User: The target is a peptidase M56 domain-containing protein from Myxococcia.

Target sequence: MKHLDVAAVLLLALWEFPQNLLGVLLWLLLRVRGRVRSEEWDRGRWFIETAHLGVSLGSFVFWCPDPHPVGALERWTREHEYGHTVQSRRFGPLYLLVVGLPSLSRAAYSRWCLRRTGQPWAGYYDGWPEQQADRLGRVRRRTDWRDRPGSGRRPPVGT

Starting minibinder: QYVYVYEYKDDGIEWIFIYVYDDDDPDYYRMIAINRFVSDEMAFNNLAQFSDEVLEEILARLDELPDSDLVRRAKRIAREVLEARRAQ

Here is the predicted structure of the unmutated complex.
Amino acid sequence: MKHLDVAAVLLLALWEFPQNLLGVLLWLLLRVRGRVRSEEWDRGRWFIETAHLGVSLGSFVFWCPDPHPVGALERWTREHEYGHTVQSRRFGPLYLLVVGLPSLSRAAYSRWCLRRTGQPWAGYYDGWPEQQADRLGRVRRRTDWRDRPGSGRRPPVGT
Amino acid sequence: QYVYVYEYKDDGIEWIFIYVYDDDDPDYYRMIAINRFVSDEMAFNNLAQFSDEVLEEILARLDELPDSDLVRRAKRIAREVLEARRAQ
Repeated sequence: MKHLDVAAVLLLALWEFPQNLLGVLLWLLLRVRGRVRSEEWDRGRWFIETAHLGVSLGSFVFWCPDPHPVGALERWTREHEYGHTVQSRRFGPLYLLVVGLPSLSRAAYSRWCLRRTGQPWAGYYDGWPEQQADRLGRVRRRTDWRDRPGSGRRPPVGT
Repeated sequence: QYVYVYEYKDDGIEWIFIYVYDDDDPDYYRMIAINRFVSDEMAFNNLAQFSDEVLEEILARLDELPDSDLVRRAKRIAREVLEARRAQ
């Protein structure tokens, strides 16, 4: 690794230190619990496939391929979470406050909607910070499937 | 099209999750849930989004689950949707 490449990696790691620390801790926890399905270094981030977790912590991207009742409620979490890593690089140590808390608030509301109405919040991805994460990850949402009665393909992963 | 029905218990709350997947796109699906907080009217309206073919498949998947009050309730409501359409 060239000296400039090493310095850039270290500066980003320090700039995003709070969330990188949490990312390492979560990654180690999942590895110890045998919950890491696959791992891949891609676009300067460590992508970790899980059964149901969708979260970005610095350079650590935890994603899942299928929705889960207590986890990510939508597919396409890999590229959505990549979008959050761009937000993390922009906000540095403020990421957890500026992106993390609003994201948790929106997730909590979507969970409440699921409990009370039987459907998650349709507007979850329509506002900050989730909408920007989708744009940065170039995510295409599948909202138009409602015009195709009887749609479906495979069961959720996690059994 | 493919229907997956999933029973789950979390934090003392029993759930039935119903996933309806697109035949042409494996990432394309609709999910609804039934628990003790979702009213019969709301569950009826949520299930009414689906075609008769999908509702029959949902009923078949529900028959595969262990008998419970929640499963019986879900089946009753799904049948009510089908009956309401046949009366039209």

Expert: All structures and effects discussed here are computed predictions about the interface, not measurements.

User: The binder's Arg30 rests on the target's Trp145, and Asn46 hydrogen-bonds to the target's Gln119 and Thr117 backbone. Is R30Q with N46D an upgrade?

Expert: No, a large predicted downgrade, with no reliable bound structure. Aspartate lacks asparagine's hydrogen-bond donor, which may matter, though either mutation could be responsible.

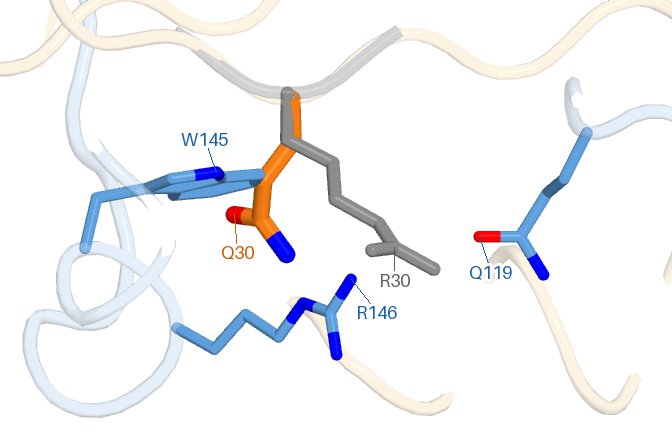
R30Q laid onto the earlier pose near target Gln119 and Trp145, with the old side chain gray, the new one orange and target residues blue. In every panel, a dashed line is a polar contact in that particular model; the text follows the consensus of the predictions, so the two can differ.

User: How would you describe the impact of R30L and I32N on binding? Both sit in the binder's third strand, against target Trp145 and Gln119 respectively.

Expert: Negative, most likely. Leu30 touches target Trp145 and Ser151, and Asn32 hydrogen-bonds to Gln119. But the binder shifts, its Tyr4 and Tyr29 leaving target Pro155 and Pro67, and the new bond apparently cannot compensate.

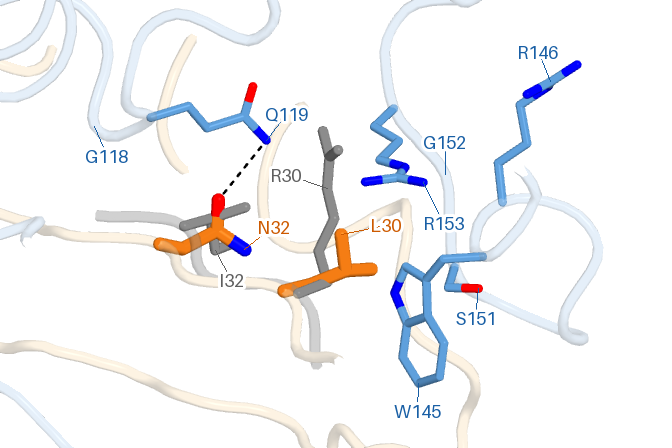
R30L and I32N near target Gln119, Trp145 and Ser151.

User: Say what Y2F and Y21W do to the interaction. Binder Tyr2 has no lasting contact, while Tyr21 lies along target Gly152 and Arg154 to Pro156, hydrogen-bonding to Arg154's backbone.

Expert: Nothing notable; the modelled interaction holds. Phe2 stays unengaged, and Trp21 keeps target Arg154 and Pro155 without the hydrogen bond, which therefore seems dispensable.

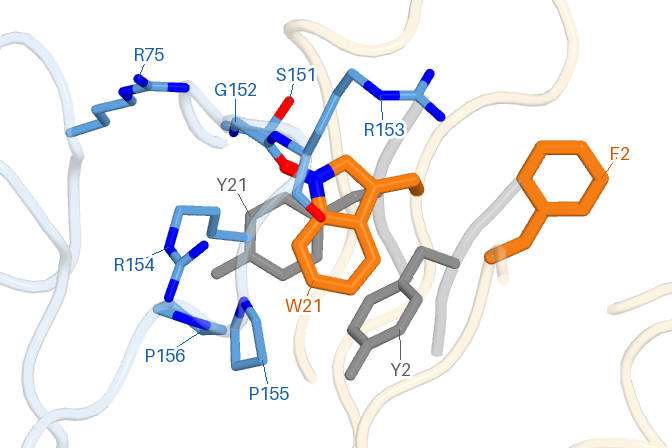
Y21W and Y2F, with target Arg154, Pro155 and Pro156.

User: Binder Phe17 touches target Pro69, and Met31 touches target Leu114. Is it true that F17W and M31E would leave binding unaffected?

Expert: No, predicted binding drops sharply, and no convincing complex forms. These strand positions face nonpolar side chains, where a charge would be costly to bury and a larger ring might not fit.

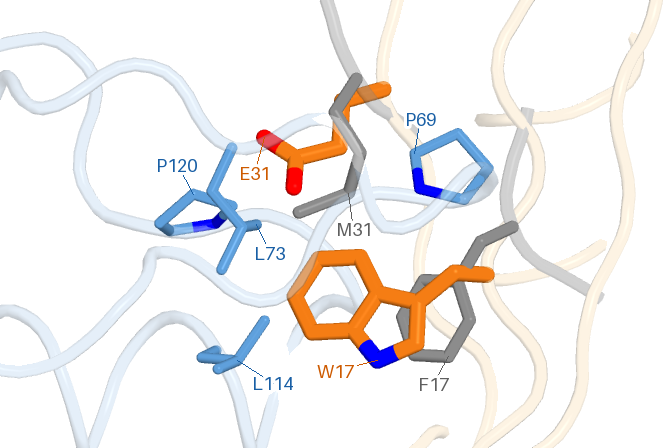
M31E and F17W near target Pro69, Leu73 and Leu114.

User: Is Y28S with A33I an upgrade? Binder Tyr28 lies against target Arg142, Trp145 and Arg148, while Ala33 forms a backbone-to-backbone hydrogen bond with target Gly118.

Expert: No, a severe downgrade in the prediction, leaving the binder's placement uncertain. Serine gives up a broad contact surface, and branched isoleucine may hold the backbones apart.

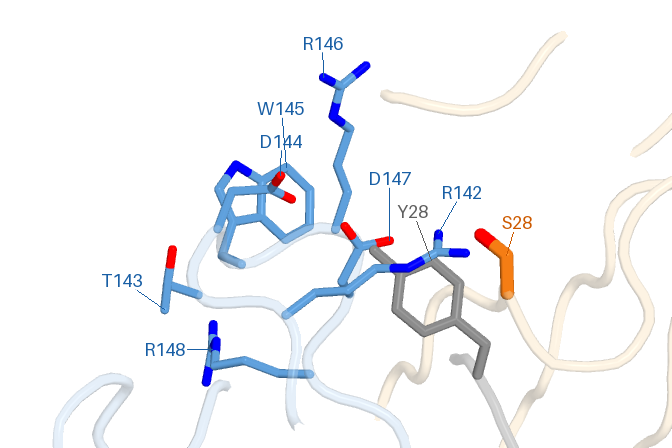
Y28S beside target Arg142, Trp145 and Arg148.

User: How would you describe the impact of Y28E and V38D? The first replaces that same tyrosine, and the second a binder loop valine resting on target Thr117.

Expert: Strongly negative, most likely, with no dependable pose. Glutamate might seem suited to the target's arginines, but any attraction may be outweighed by losing the ring or by pressing aspartate against Thr117.

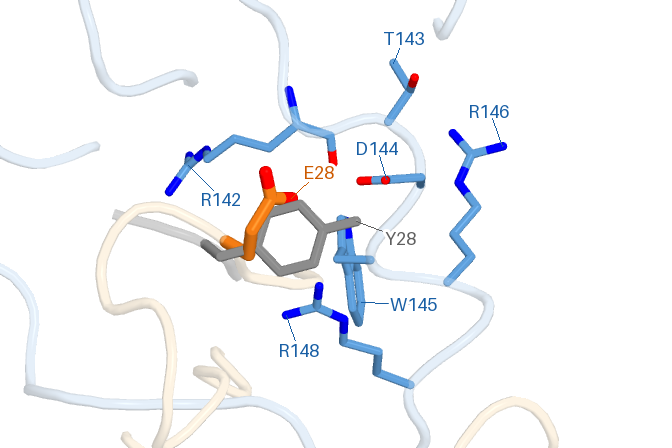
Y28E laid onto the earlier pose, near target Arg142, Trp145 and Arg148.

User: Say what D23E and A33E do to the interaction. Binder Asp23 is a loop residue without a regular partner, and Ala33 sits against target Gly118.

Expert: They loosen it greatly in the model, which finds no clear docking. A33E is the likelier cause: this is another failure with a larger residue where the backbones meet.

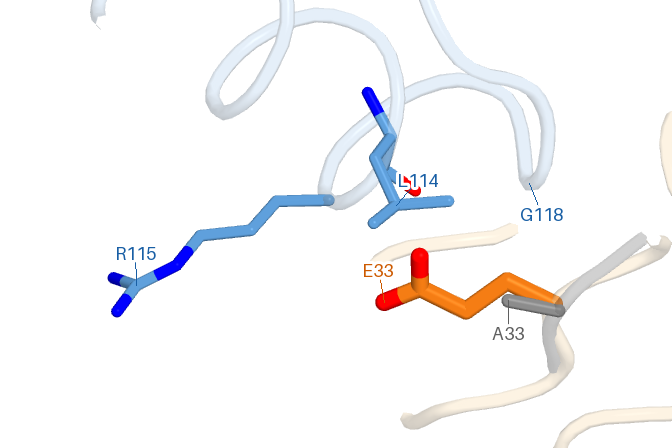
A33E laid onto the earlier pose, beside target Leu114, Arg115 and Gly118.

User: Binder Pro26 grazes target Arg153, and Tyr28 meets Arg142, Trp145 and Arg148. Is it true that P26R and Y28R would leave binding unaffected?

Expert: Yes, essentially unaffected, as predicted. Arg26 still only grazes the target. Arg28 keeps target Arg142 and Trp145 and forms a salt bridge with Asp144, while binder Asp25 pairs with Arg142. These attractions may offset having like charges close together.

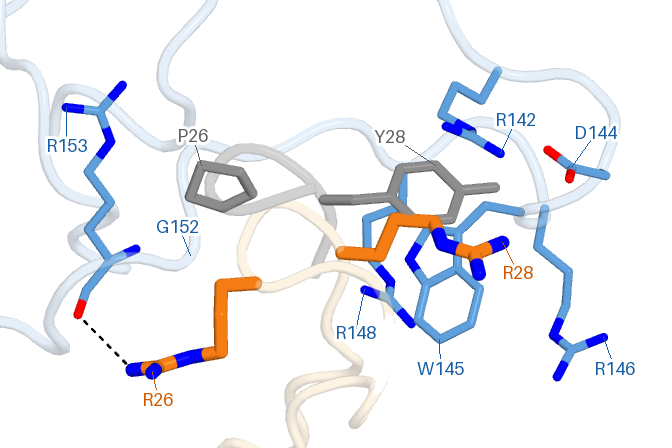
Y28R and P26R near target Arg142, Asp144, Trp145 and Arg153.

User: Is Y2R with F37S an upgrade? Binder Tyr2 is unengaged, and the loop residue Phe37 leans on target Arg116.

Expert: No, more of a predicted sidegrade. Arg2 finds no partner and Ser37 only brushes target Arg115 and Arg116, while a shift brings binder Tyr8 onto target His68. The ring at 37 looks optional.

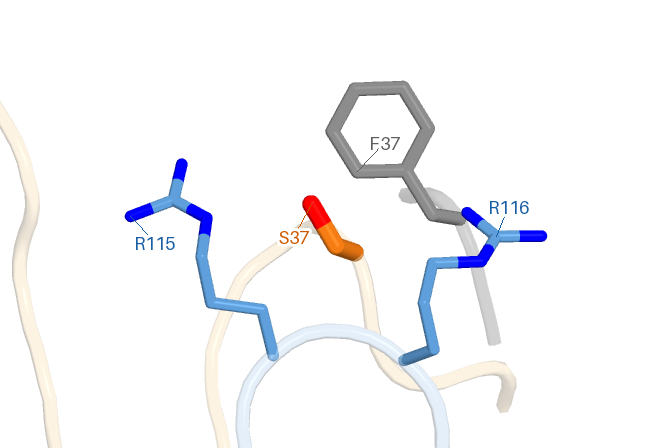
F37S beside target Arg115 and Arg116.

User: How would you describe the impact of Y19W and D27Y? Binder Tyr19, in the second strand, touches target Pro156, and the loop residue Asp27 skims target Arg75.

Expert: Positive, most likely, and this becomes the working design. Trp19 settles on target Pro67 and Leu73, and Tyr27 on Val139. The binder moves: its Tyr21 trades target Pro155 for Arg75, and its Tyr29 trades Pro67 for Glu74 and Arg75. Larger rings plausibly cover these nonpolar patches better, though their individual shares are unknown.

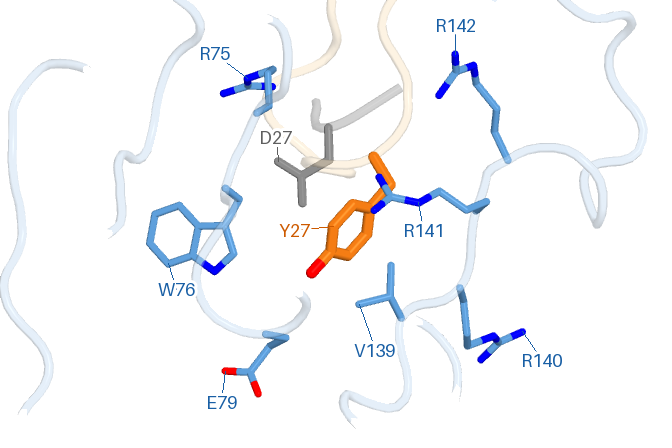
D27Y near target Arg75, Trp76 and Val139.

User: In this working design, binder Tyr28 contacts target Arg142 and Trp145, and Arg30 just reaches Arg148. Say what Y28Q and R30Y do to the interaction.

Expert: They are predicted to loosen it substantially. Gln28 keeps only target Arg142, which Tyr30 hardly touches. Binder Asp10 gains a salt bridge to target Arg111, but binder Tyr8 and Phe17 slide off the target's Pro69–Val70 patch, a loss that probably matters more.

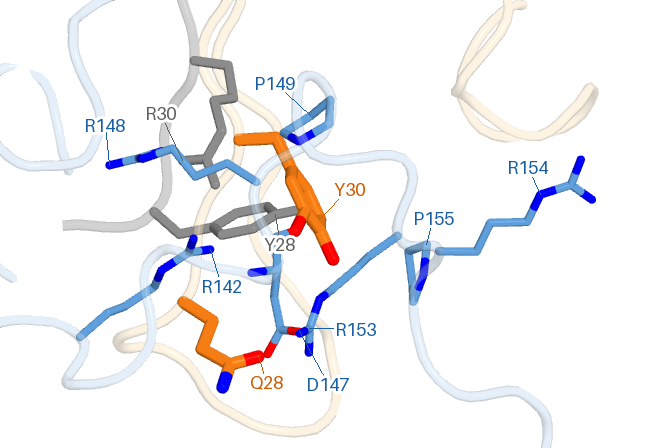
Y28Q and R30Y near target Arg142 and Arg148.

User: Is it true that R30L and E53A would leave binding unaffected? Binder Arg30 has only that faint Arg148 contact, and Glu53, in the second helix, has no steady one.

Expert: No, binding is expected to drop. Leu30 reaches target Trp145 and Ala53 stays unengaged. As the pose shifts, binder Gln49 bonds to target Arg146, but binder Tyr21, Tyr29 and Asn46 release target Arg75, Glu74 and Gln119 respectively. Leucine at 30 again accompanies a setback, suggesting that touching Trp145 is not enough.

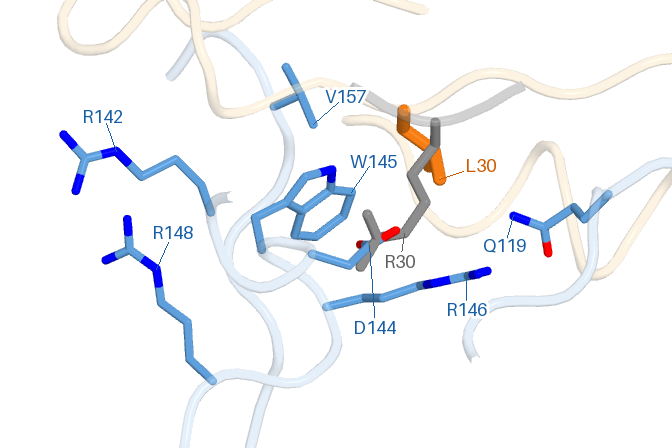
R30L near target Gln119, Trp145 and Arg148.

User: Binder Phe17 now spans target Pro69 and Leu114, while Asp24 has no regular partner. Is F17L with D24E an upgrade?

Expert: No, a major predicted downgrade, without a trustworthy pose. D24E is a mild change, so F17L is the main suspect. Since the tryptophan design also fares badly, phenylalanine's particular size and flat shape may matter.

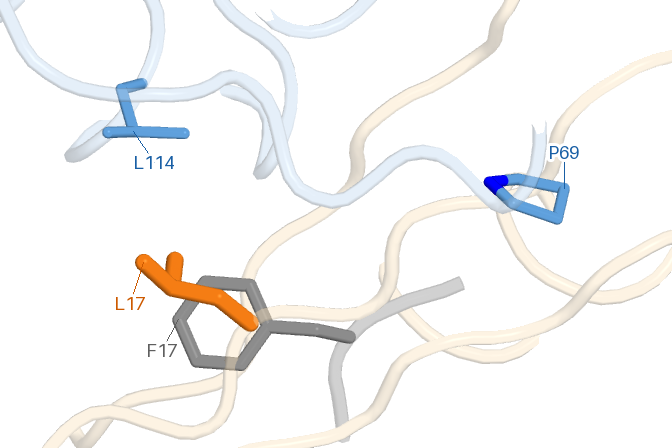
F17L beside target Pro69 and Leu114.

User: How would you describe the impact of D25N and V54I? Binder Asp25 skims target Arg75, and Val54, in the second helix, makes no lasting contact.

Expert: Negligible, most likely. Asn25 brushes target Arg75 and Arg142, Ile54 remains unengaged, and binder Trp19 picks up target Asp66. The charge at 25 appears unnecessary in this pose.

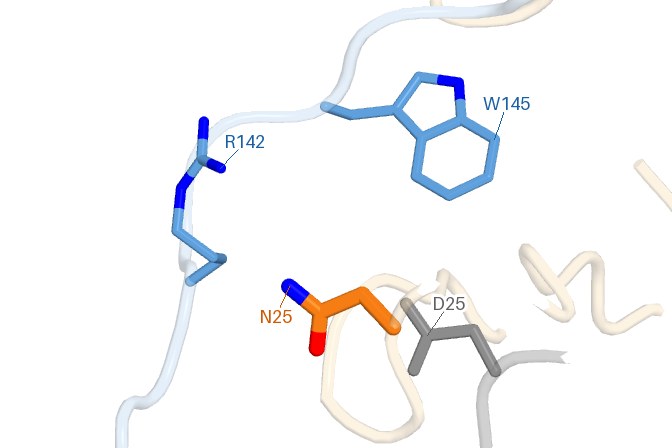
D25N near target Arg142 and Trp145.

User: Say what Y29F and V38A do to the interaction. Binder Tyr29 lies against target Glu74 and Arg75, and Val38 against Thr117.

Expert: They loosen it drastically in the prediction, with no settled binding mode. One removes a hydroxyl beside charged residues, and the other trims the side chain covering Thr117. Either could explain it.

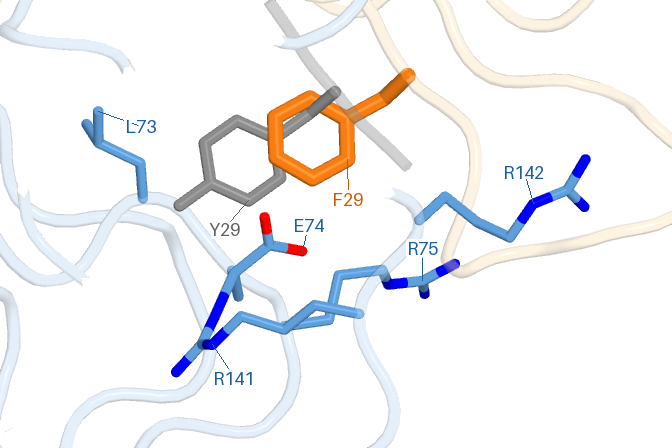
Y29F beside target Glu74 and Arg75.

User: Binder Val38 and Asn46, the latter in the first helix, both engage target Thr117, and Asn46 also bonds to Gln119. Is it true that V38T and N46S would leave binding unaffected?

Expert: No, computed binding falls steeply, and the pose becomes unreliable. Threonine keeps valine's shape but adds polarity, while serine is probably too short to bridge asparagine's partners.

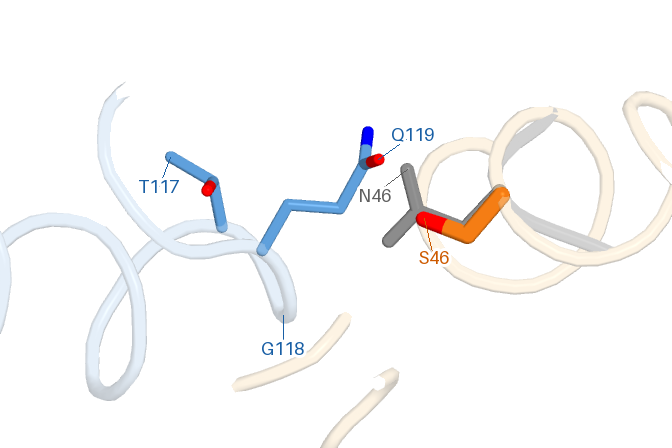
N46S laid onto the earlier pose, beside target Thr117, Gly118 and Gln119.

User: Is I13V with Y28H an upgrade? Binder Ile13, in the second strand, grazes target Arg115, and Tyr28 contacts Arg142 and Trp145.

Expert: Yes, a predicted upgrade, and the working design takes both. Val13 sits against target Arg115, while His28 keeps Arg142 and hydrogen-bonds to Asp144. The pose adjusts, bringing binder Asp10 onto target Val70 and Trp19 onto Asp66, and letting Tyr29 bond to Arg75's backbone. Histidine may suit this site by combining a flat face with a well-placed donor, but Val13 could share the credit.

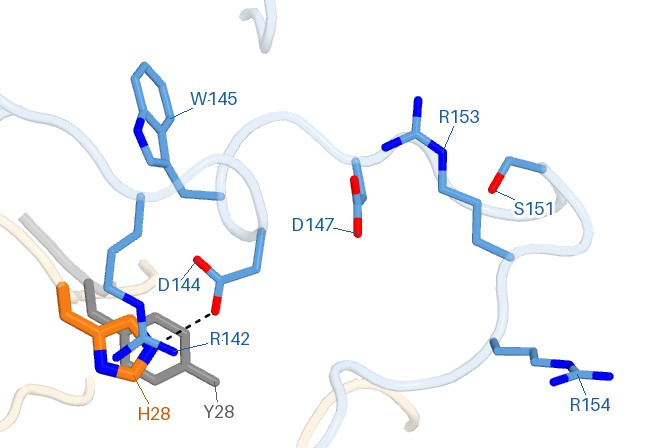
Y28H near target Arg142, Asp144 and Trp145.

User: Binder Pro26 now touches target Trp76, and Arg30 lies on Trp145, hydrogen-bonding to its backbone. How would you describe the impact of P26L and R30K?

Expert: Negligible, most likely, so neither is kept. Leu26 holds target Trp76, and Lys30 retains Trp145 while bonding to Gln119. Binder Gln1, Val20 and Phe50 also move onto Trp145, but His28 and Tyr29 lose their hydrogen bonds. The gains and losses seem to cancel.

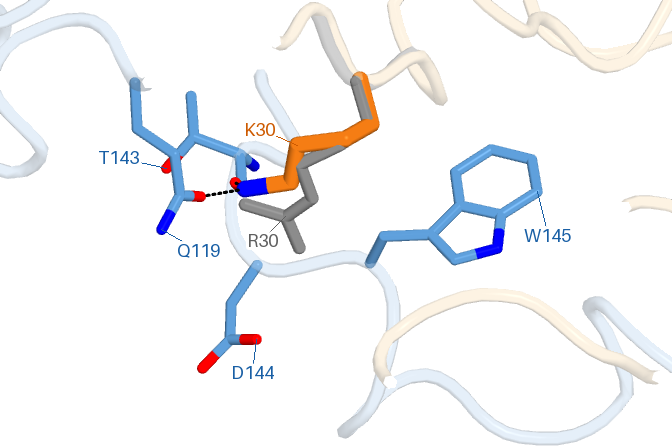
R30K near target Gln119, Asp144 and Trp145, with the old binder laid onto the new pose.

User: Which design is best overall?

Expert: The one carrying I13V, Y19W, D27Y and Y28H. It has a confidently modelled interface and is predicted to bind far better than the start.

Final sequence: QYVYVYEYKDDGVEWIFIWVYDDDDPYHYRMIAINRFVSDEMAFNNLAQFSDEVLEEILARLDELPDSDLVRRAKRIAREVLEARRAQ

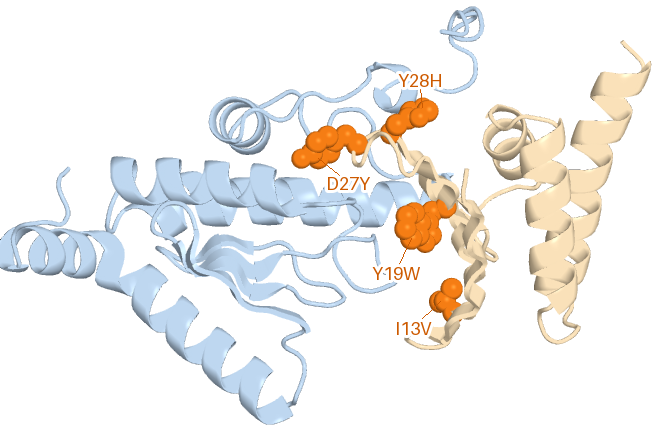
The whole final complex, with the target pale blue, the binder pale orange and the changed side chains as orange spheres.

User: What does this target want from a binder?

Expert: Mutations come in pairs here, so single-position preferences are inferences. The predictions favor a sheet of aromatic and nonpolar side chains over the target's Pro67, Pro69, Val70, Leu73 and Leu114, supplied by binder Tyr6, Tyr8, Trp15, Phe17, Trp19 and Met31. Nearby, binder Tyr27 covers target Trp76 and Val139, and Tyr29 engages Glu74 and Arg75.

Along target Thr117 to Gln119, they favor a close fit: small Ala33 for backbone pairing, nonpolar Ile32 and Val38, and Asn46's amide for hydrogen bonding.

Around target Arg142 to Trp145, they favor a flat group at binder position 28, best of all histidine bonding to Asp144, though tyrosine or arginine also serves. Position 30 does best with a long, positive arginine or lysine against Trp145. Binder positions 2, 21, 25, 26, 37 and 54 tolerate the substitutions tried.

The predictions argue against enlarging Ala33, resizing Phe17, replacing Val38 or Asn46, using serine or glutamine at 28, and putting acids at 28 or 31, even on a target this rich in arginine.